# Designing a minibinder against serine acetyltransferase

A phenylalanine on a loop, just past a short strand, is the landmark of this site on serine acetyltransferase from Pseudomonadota. The site also takes in a largely nonpolar helical surface and the loop between helix and strand. All structures and binding effects described here come from computation, not measurement.

Target sequence, possibly one domain of the enzyme: MLQWYWLLYRFVETVTGISLPKAAAIGAGLRIWHFGGIFIHPAVVMGRNCTLRQGVTLGDKGDGGAAPVVGDNVDFGSCAHVIGPVHIGSNVKVGALTIVLSNVPEGASVVGNPGRVVRQSPVH

Starting binder, 77 residues: EDEYQIRINKEPGKIVAEVYEEDGEPIAFEFDDDEEDDEELIKKILDFMKKVLKSNYSPQKKRYAFNAALLVFQLAQ

The binder's first strand pairs with the target strand from Gly29 to Ile32. Its second helix reaches from the landmark, target Phe35, across target Thr16 and Val12 to target Tyr5. Each round mutates the running best, which begins as this starting binder.

## Round 1: N9H and Q74F

Here's what N9H and Q74F do to this binder: they lower its predicted affinity. Binder Asn9 hydrogen-bonds to the backbone of target Gly29, and binder Gln74 to that of target Ile18 and Leu20. Phenylalanine cannot make such bonds, which may explain the loss, but the variant cannot be placed reliably and either mutation could be responsible. Neither is kept.

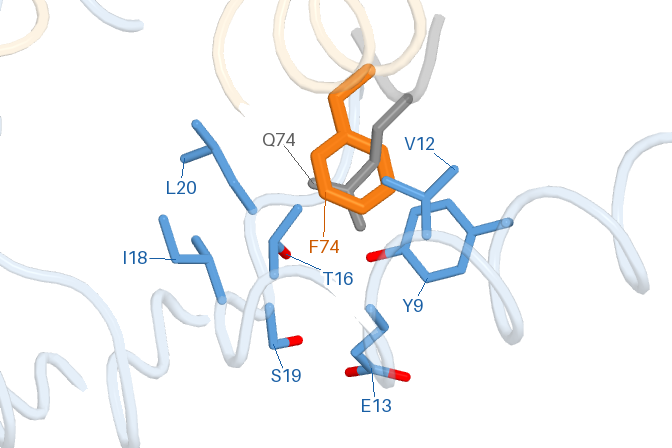
Q74F, with the old side chain in gray, the new one in orange, and target residues including Tyr9, Val12, Ile18 and Leu20 in blue. In every panel, a dashed line is a polar contact in that particular model; the text follows the consensus of the predictions, so the two can differ.

## Round 2: I8K

In this model, I8K appears to leave the binder far worse at binding the target. Binder Ile8 pairs with the backbone of target Gly29 and Leu30 and rests against Leu30. With lysine, no dependable complex emerges, plausibly because a charge is costly to bury on this nonpolar patch. Ile8 stays.

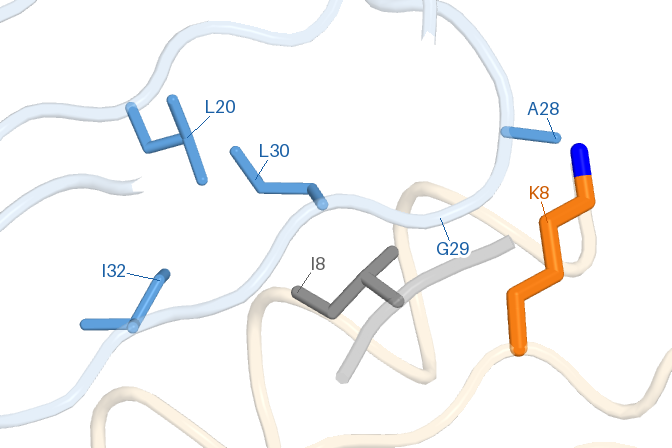
I8K beside target Leu20, Gly29, Leu30 and Ile32.

## Round 3: L71I and F73Y

For L71I with F73Y, the predicted verdict is neutral. Binder Ile71 keeps the leucine's contact with target Ile18 but loses Thr16. Binder Tyr73 still lies against target Leu8 and Val12 and adds a hydrogen bond to the backbone of target Tyr5. The effects may cancel or simply be small, and the starting binder remains the running best.

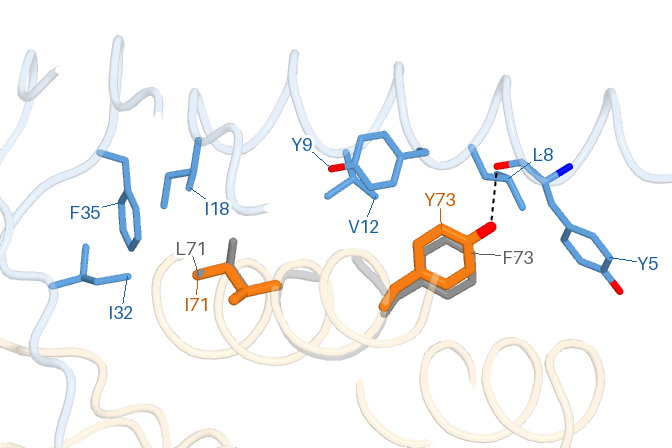
L71I and F73Y with target Tyr5, Leu8, Val12 and Ile18.

## Round 4: N67T and Q77N

N67T and Q77N in the binder are expected to raise affinity greatly. Binder Thr67 touches target Thr16 and Phe35, as the asparagine does, and binder Arg63 now reaches Phe35 too. Binder Asn77 only grazes target Tyr5, which the longer glutamine packs against. Threonine's methyl group may suit the nonpolar surface by Phe35, though this round cannot separate the mutations. Both enter the running best.

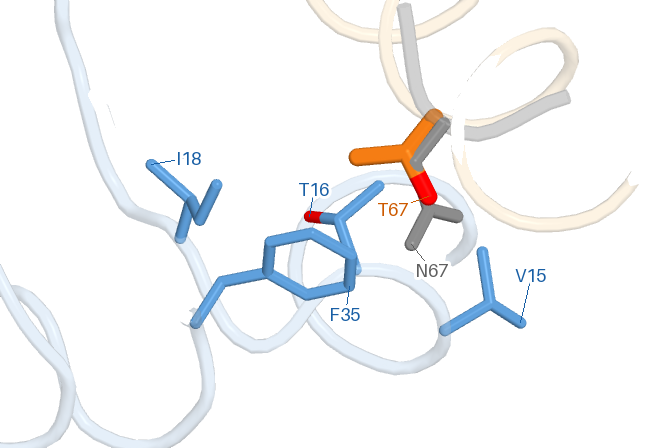
N67T near target Val15, Thr16, Ile18 and Phe35.

## Round 5: I6Q

Variant I6Q, modelled against the target, shows a large loss in affinity. Binder Ile6 shares a backbone hydrogen bond with target Ile32, whereas the variant's placement is uncertain. Glutamine has the same backbone groups, so the likely cause is the loss of a compact, nonpolar side chain that favors strands. The mutation is dropped.

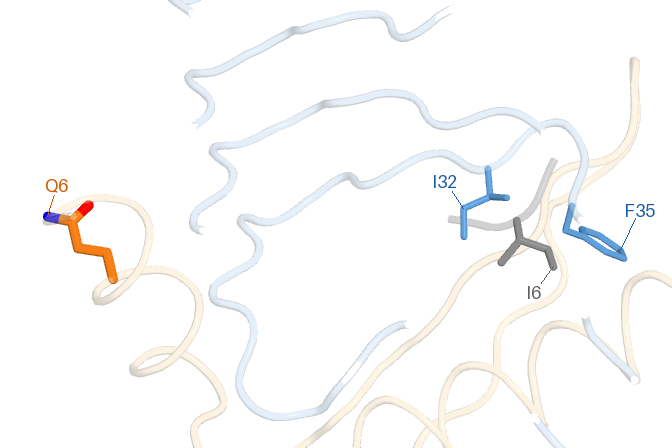
I6Q, laid onto the earlier design's pose, beside target Ile32 and Phe35.

## Round 6: L70F and N77Q

If the binder is given L70F and N77Q, it is predicted to bind the target worse. Binder Phe70 meets target Val12 and Thr16, just as leucine does. Binder Gln77 settles against target Tyr9, while binder Gln74 loses target Ser19. The ring may fit less comfortably, but the contacts give no clear cause. Neither mutation is kept.

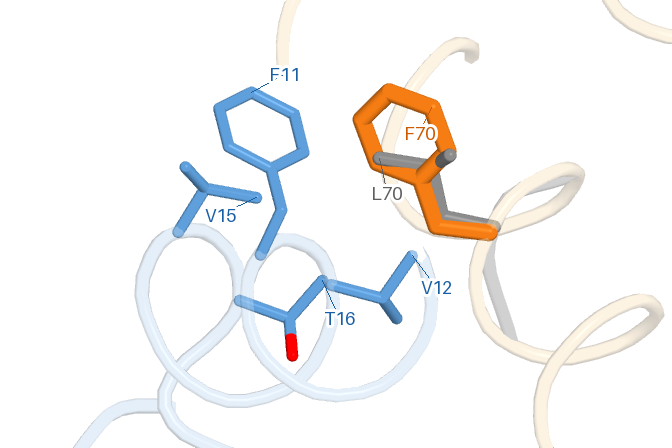
L70F against target Phe11, Val12, Val15 and Thr16.

## Round 7: L70E and L75M

Here's what L70E and L75M do: they sharply lower computed affinity. Binder position 70 still faces target Val12 and Thr16, and position 75 still meets target Leu20, but binder Gln74 loses its contact with Val12. A carboxylate against valine seems a likelier culprit than the mild change to methionine. Both leucines stay.

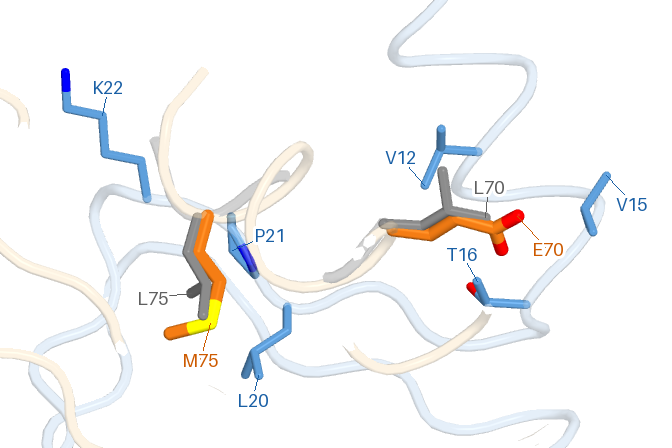
L70E and L75M with target Val12, Thr16 and Leu20.

## Round 8: R7Q and I8F

In this model, R7Q and I8F appear to make binding much weaker. Binder Gln7 removes a positive charge near target Arg31, and binder Phe8 keeps the strand pairing while adding contact with target Ile32. Both look helpful, but binder Gln74 stops packing against target Ser19 and Leu20. The bulky ring may crowd the interface, although the contacts do not establish this. The pair is discarded.

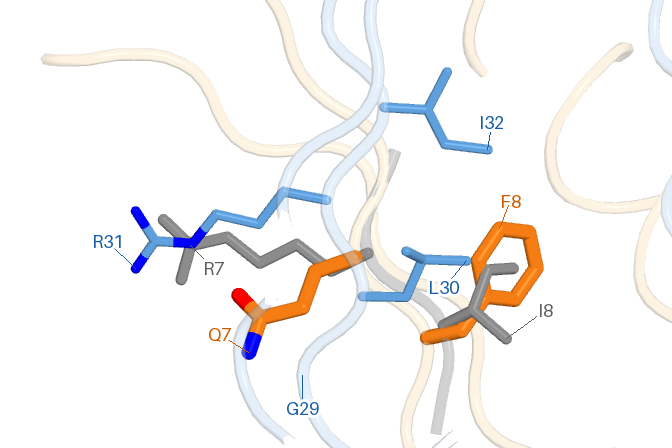
R7Q and I8F along target Gly29, Leu30, Arg31 and Ile32.

## Round 9: I8L

For I8L, the computed verdict is neutral. Leucine preserves the isoleucine's backbone bonds and its contact with target Leu30, and binder Asn77 gains a backbone hydrogen bond to target Lys22. Binder Gln74 loses the same packing as in round 8, so that alone probably does not explain the earlier drop. The running best keeps Ile8.

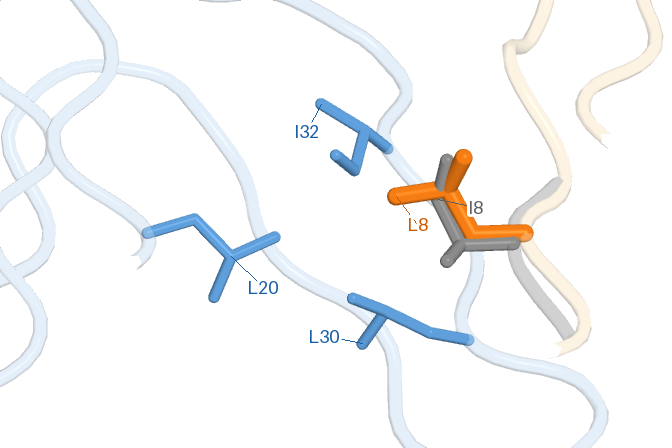
I8L among target Leu20, Leu30 and Ile32.

## Round 10: Q5Y

Q5Y in the binder is expected to raise affinity for the target. Old and new side chains both lie against target Arg31 and Trp33, but an aromatic ring probably offers these flat groups a better stacking surface. Binder Arg7 also no longer sits close to the like charge of Arg31. Tyrosine joins the running best.

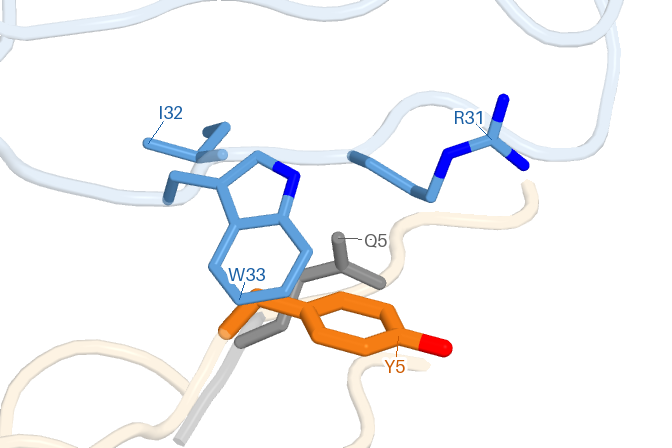
Q5Y beside target Arg31, Ile32 and Trp33.

## Round 11: I6W

Variant I6W shows a large loss in predicted affinity. Binder Trp6 keeps the backbone bond to target Ile32 and adds packing against Ile32, His34 and Phe35. However, binder Tyr64 loses its hydrogen bonds to target His34 and the Trp33 backbone, suggesting that the large indole displaces a useful neighbor. Ile6 is retained.

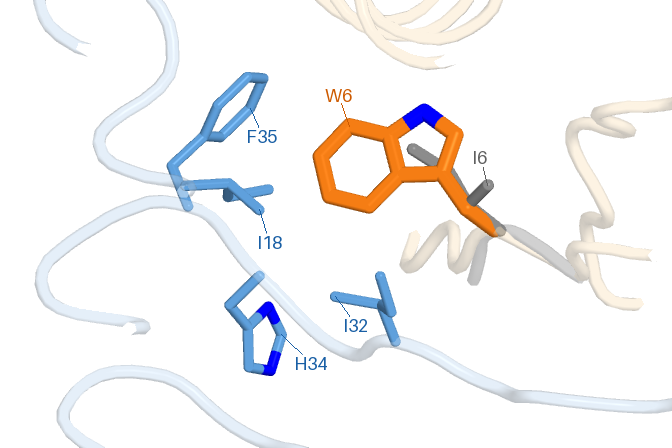
I6W among target Ile18, Ile32, His34 and Phe35.

## Round 12: R7E and T67N

Given R7E and T67N, the binder is predicted to bind less well. Binder Glu7 keeps the contact with target Gly29 and forms a salt bridge with target Arg31. Binder Asn67 still touches target Thr16 and Phe35, but binder Arg63 comes away from Phe35. Any benefit from the salt bridge appears to be outweighed, and the running best stands.

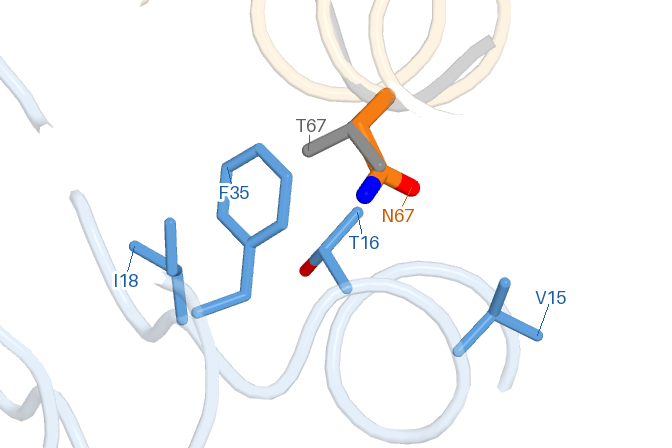
T67N with target Val15, Thr16, Ile18 and Phe35.

## Round 13: D38Q and T67N

Here's what D38Q and T67N do to this binder: they reduce its modelled affinity. Asp38, in the binder's first helix, rests against target Tyr5, which Gln38 only brushes. Binder Asn67 keeps the threonine's partners, yet binder Arg63 again loses target Phe35, and binder Gln74 loses target Ser19. Either mutation may contribute, and neither is kept.

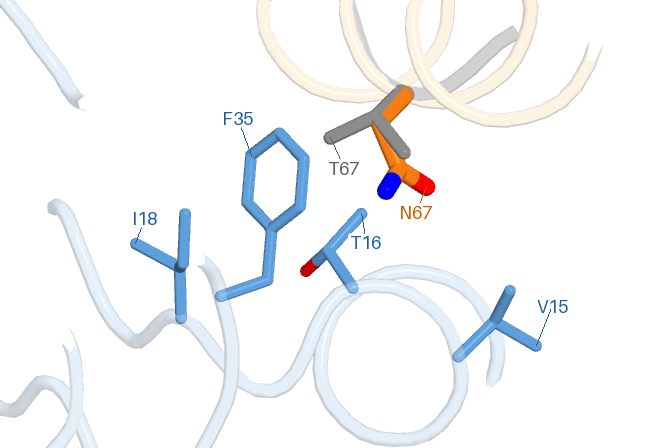
T67N facing target Thr16 and Phe35.

## Round 14: T67N and L71S

In this model, T67N and L71S appear to leave the binder far worse at binding. Binder Leu71 sits against target Ile18, which the small, polar serine hardly reaches. Binder Arg63 loses target Phe35, and binder Gln74 loses its hydrogen bond to the target Leu20 backbone. A packing gap may compound the change at position 67. Both mutations are dropped.

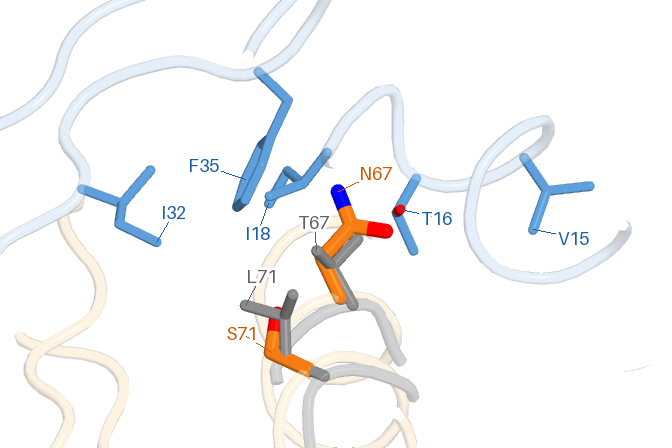
T67N and L71S near target Thr16, Ile18, Ile32 and Phe35.

## Round 15: E3D and T67N

For E3D with T67N, the predicted verdict is a large loss. Glu3, on a binder loop, skims target Trp33 and His34, while the shorter aspartate makes no lasting contact. Binder Arg63 once more leaves target Phe35. These modest changes do not explain the size of the drop. The running best is unchanged.

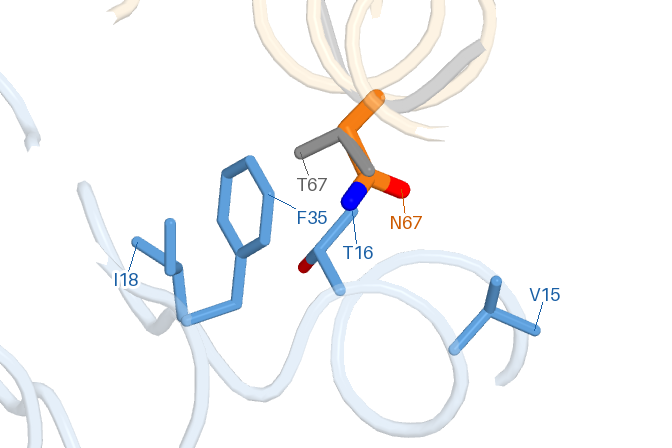
T67N beside target Val15, Thr16 and Phe35.

## Round 16: E3Q and Y5Q

E3Q and Y5Q in the binder are expected to lower affinity. Binder position 3 stays at the fringe of target Trp33 and His34, and binder Gln5 still meets target Arg31 and Trp33. Since Y5Q undoes round 10, losing the ring is the probable cause. Neither mutation is carried forward.

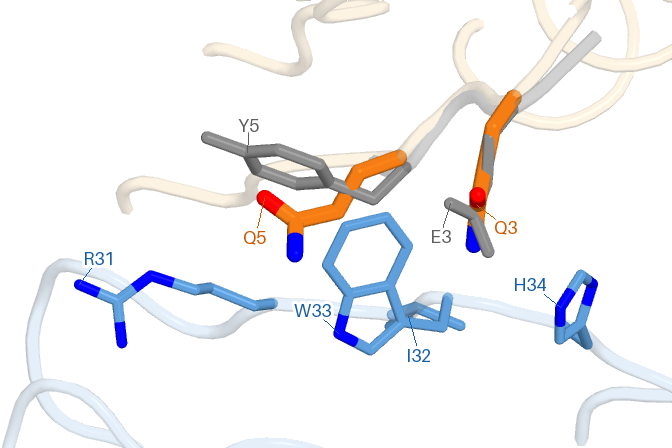
E3Q and Y5Q with target Arg31, Trp33 and His34.

## Round 17: L75F and A76Q

If the binder is given L75F and A76Q, it is predicted to bind the target better. Binder Leu75 contacts only target Leu20, whereas Phe75 also covers Pro21, Lys22 and Ile26. Binder Ala76 just reaches Lys22, while Gln76 rests on target Tyr5, with which binder Gln74 gains a backbone hydrogen bond. The wider coverage seems to outweigh packing lost between binder Ile8 and target Leu30, and between binder Phe73 and target Val12. Both mutations are kept.

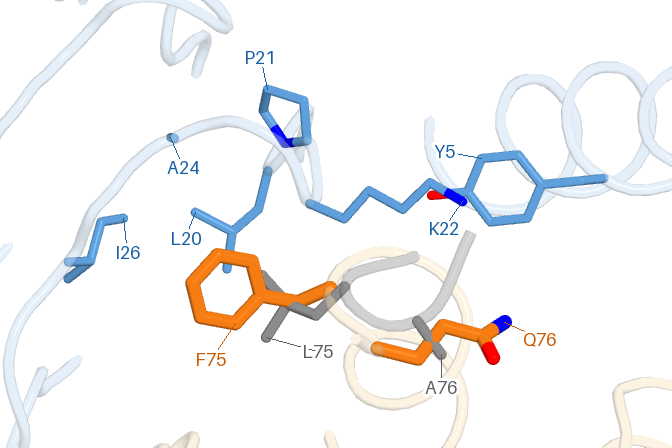
L75F and A76Q with target Tyr5, Leu20, Pro21, Lys22 and Ile26.

## The best design

The best design carries Q5Y, N67T, L75F, A76Q and Q77N, and is predicted to bind far better than the starting binder, with a confidently modelled interface.

Final sequence: EDEYYIRINKEPGKIVAEVYEEDGEPIAFEFDDDEEDDEELIKKILDFMKKVLKSNYSPQKKRYAFTAALLVFQFQN

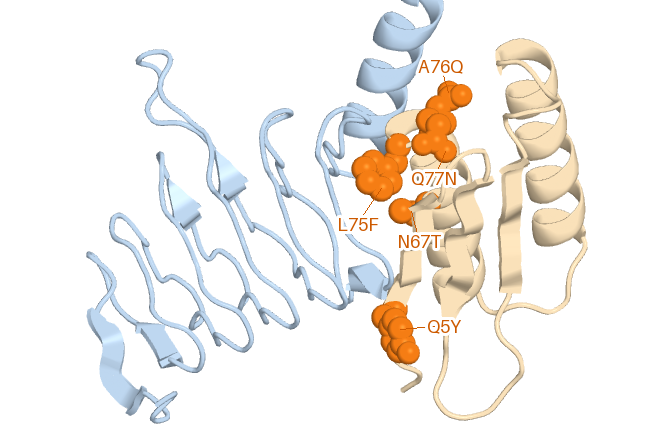
The final complex, with the target in pale blue, the binder in pale orange, and side chains that differ from the start as orange spheres.

## What this target wants from a binder

The predictions favor a strand that pairs with target Leu30 and Ile32 through medium-sized aliphatic residues: isoleucine at binder position 6, and isoleucine or leucine at 8. The polar, charged and aromatic replacements tried there all occur in much poorer designs. At binder position 5, tyrosine against target Arg31 and Trp33 is the one predicted gain traced to a single mutation.

On the binder's second helix, the predictions favor Thr67 beside target Phe35. Every return to asparagine fares worse and loses binder Arg63's contact with that ring, though always alongside another mutation. They also favor leucines at binder positions 70 and 71, over target Val12 and Ile18, with isoleucine apparently tolerated at 71. Binder Phe75 and Gln76 are favored as a pair, covering the target's Leu20 loop and Tyr5.

The favored designs keep binder Tyr64 and Gln74, whose side chains hydrogen-bond to the target backbone. They avoid charge on the nonpolar patches, a small polar residue at position 71, and added bulk that costs a neighbor its hydrogen bonds.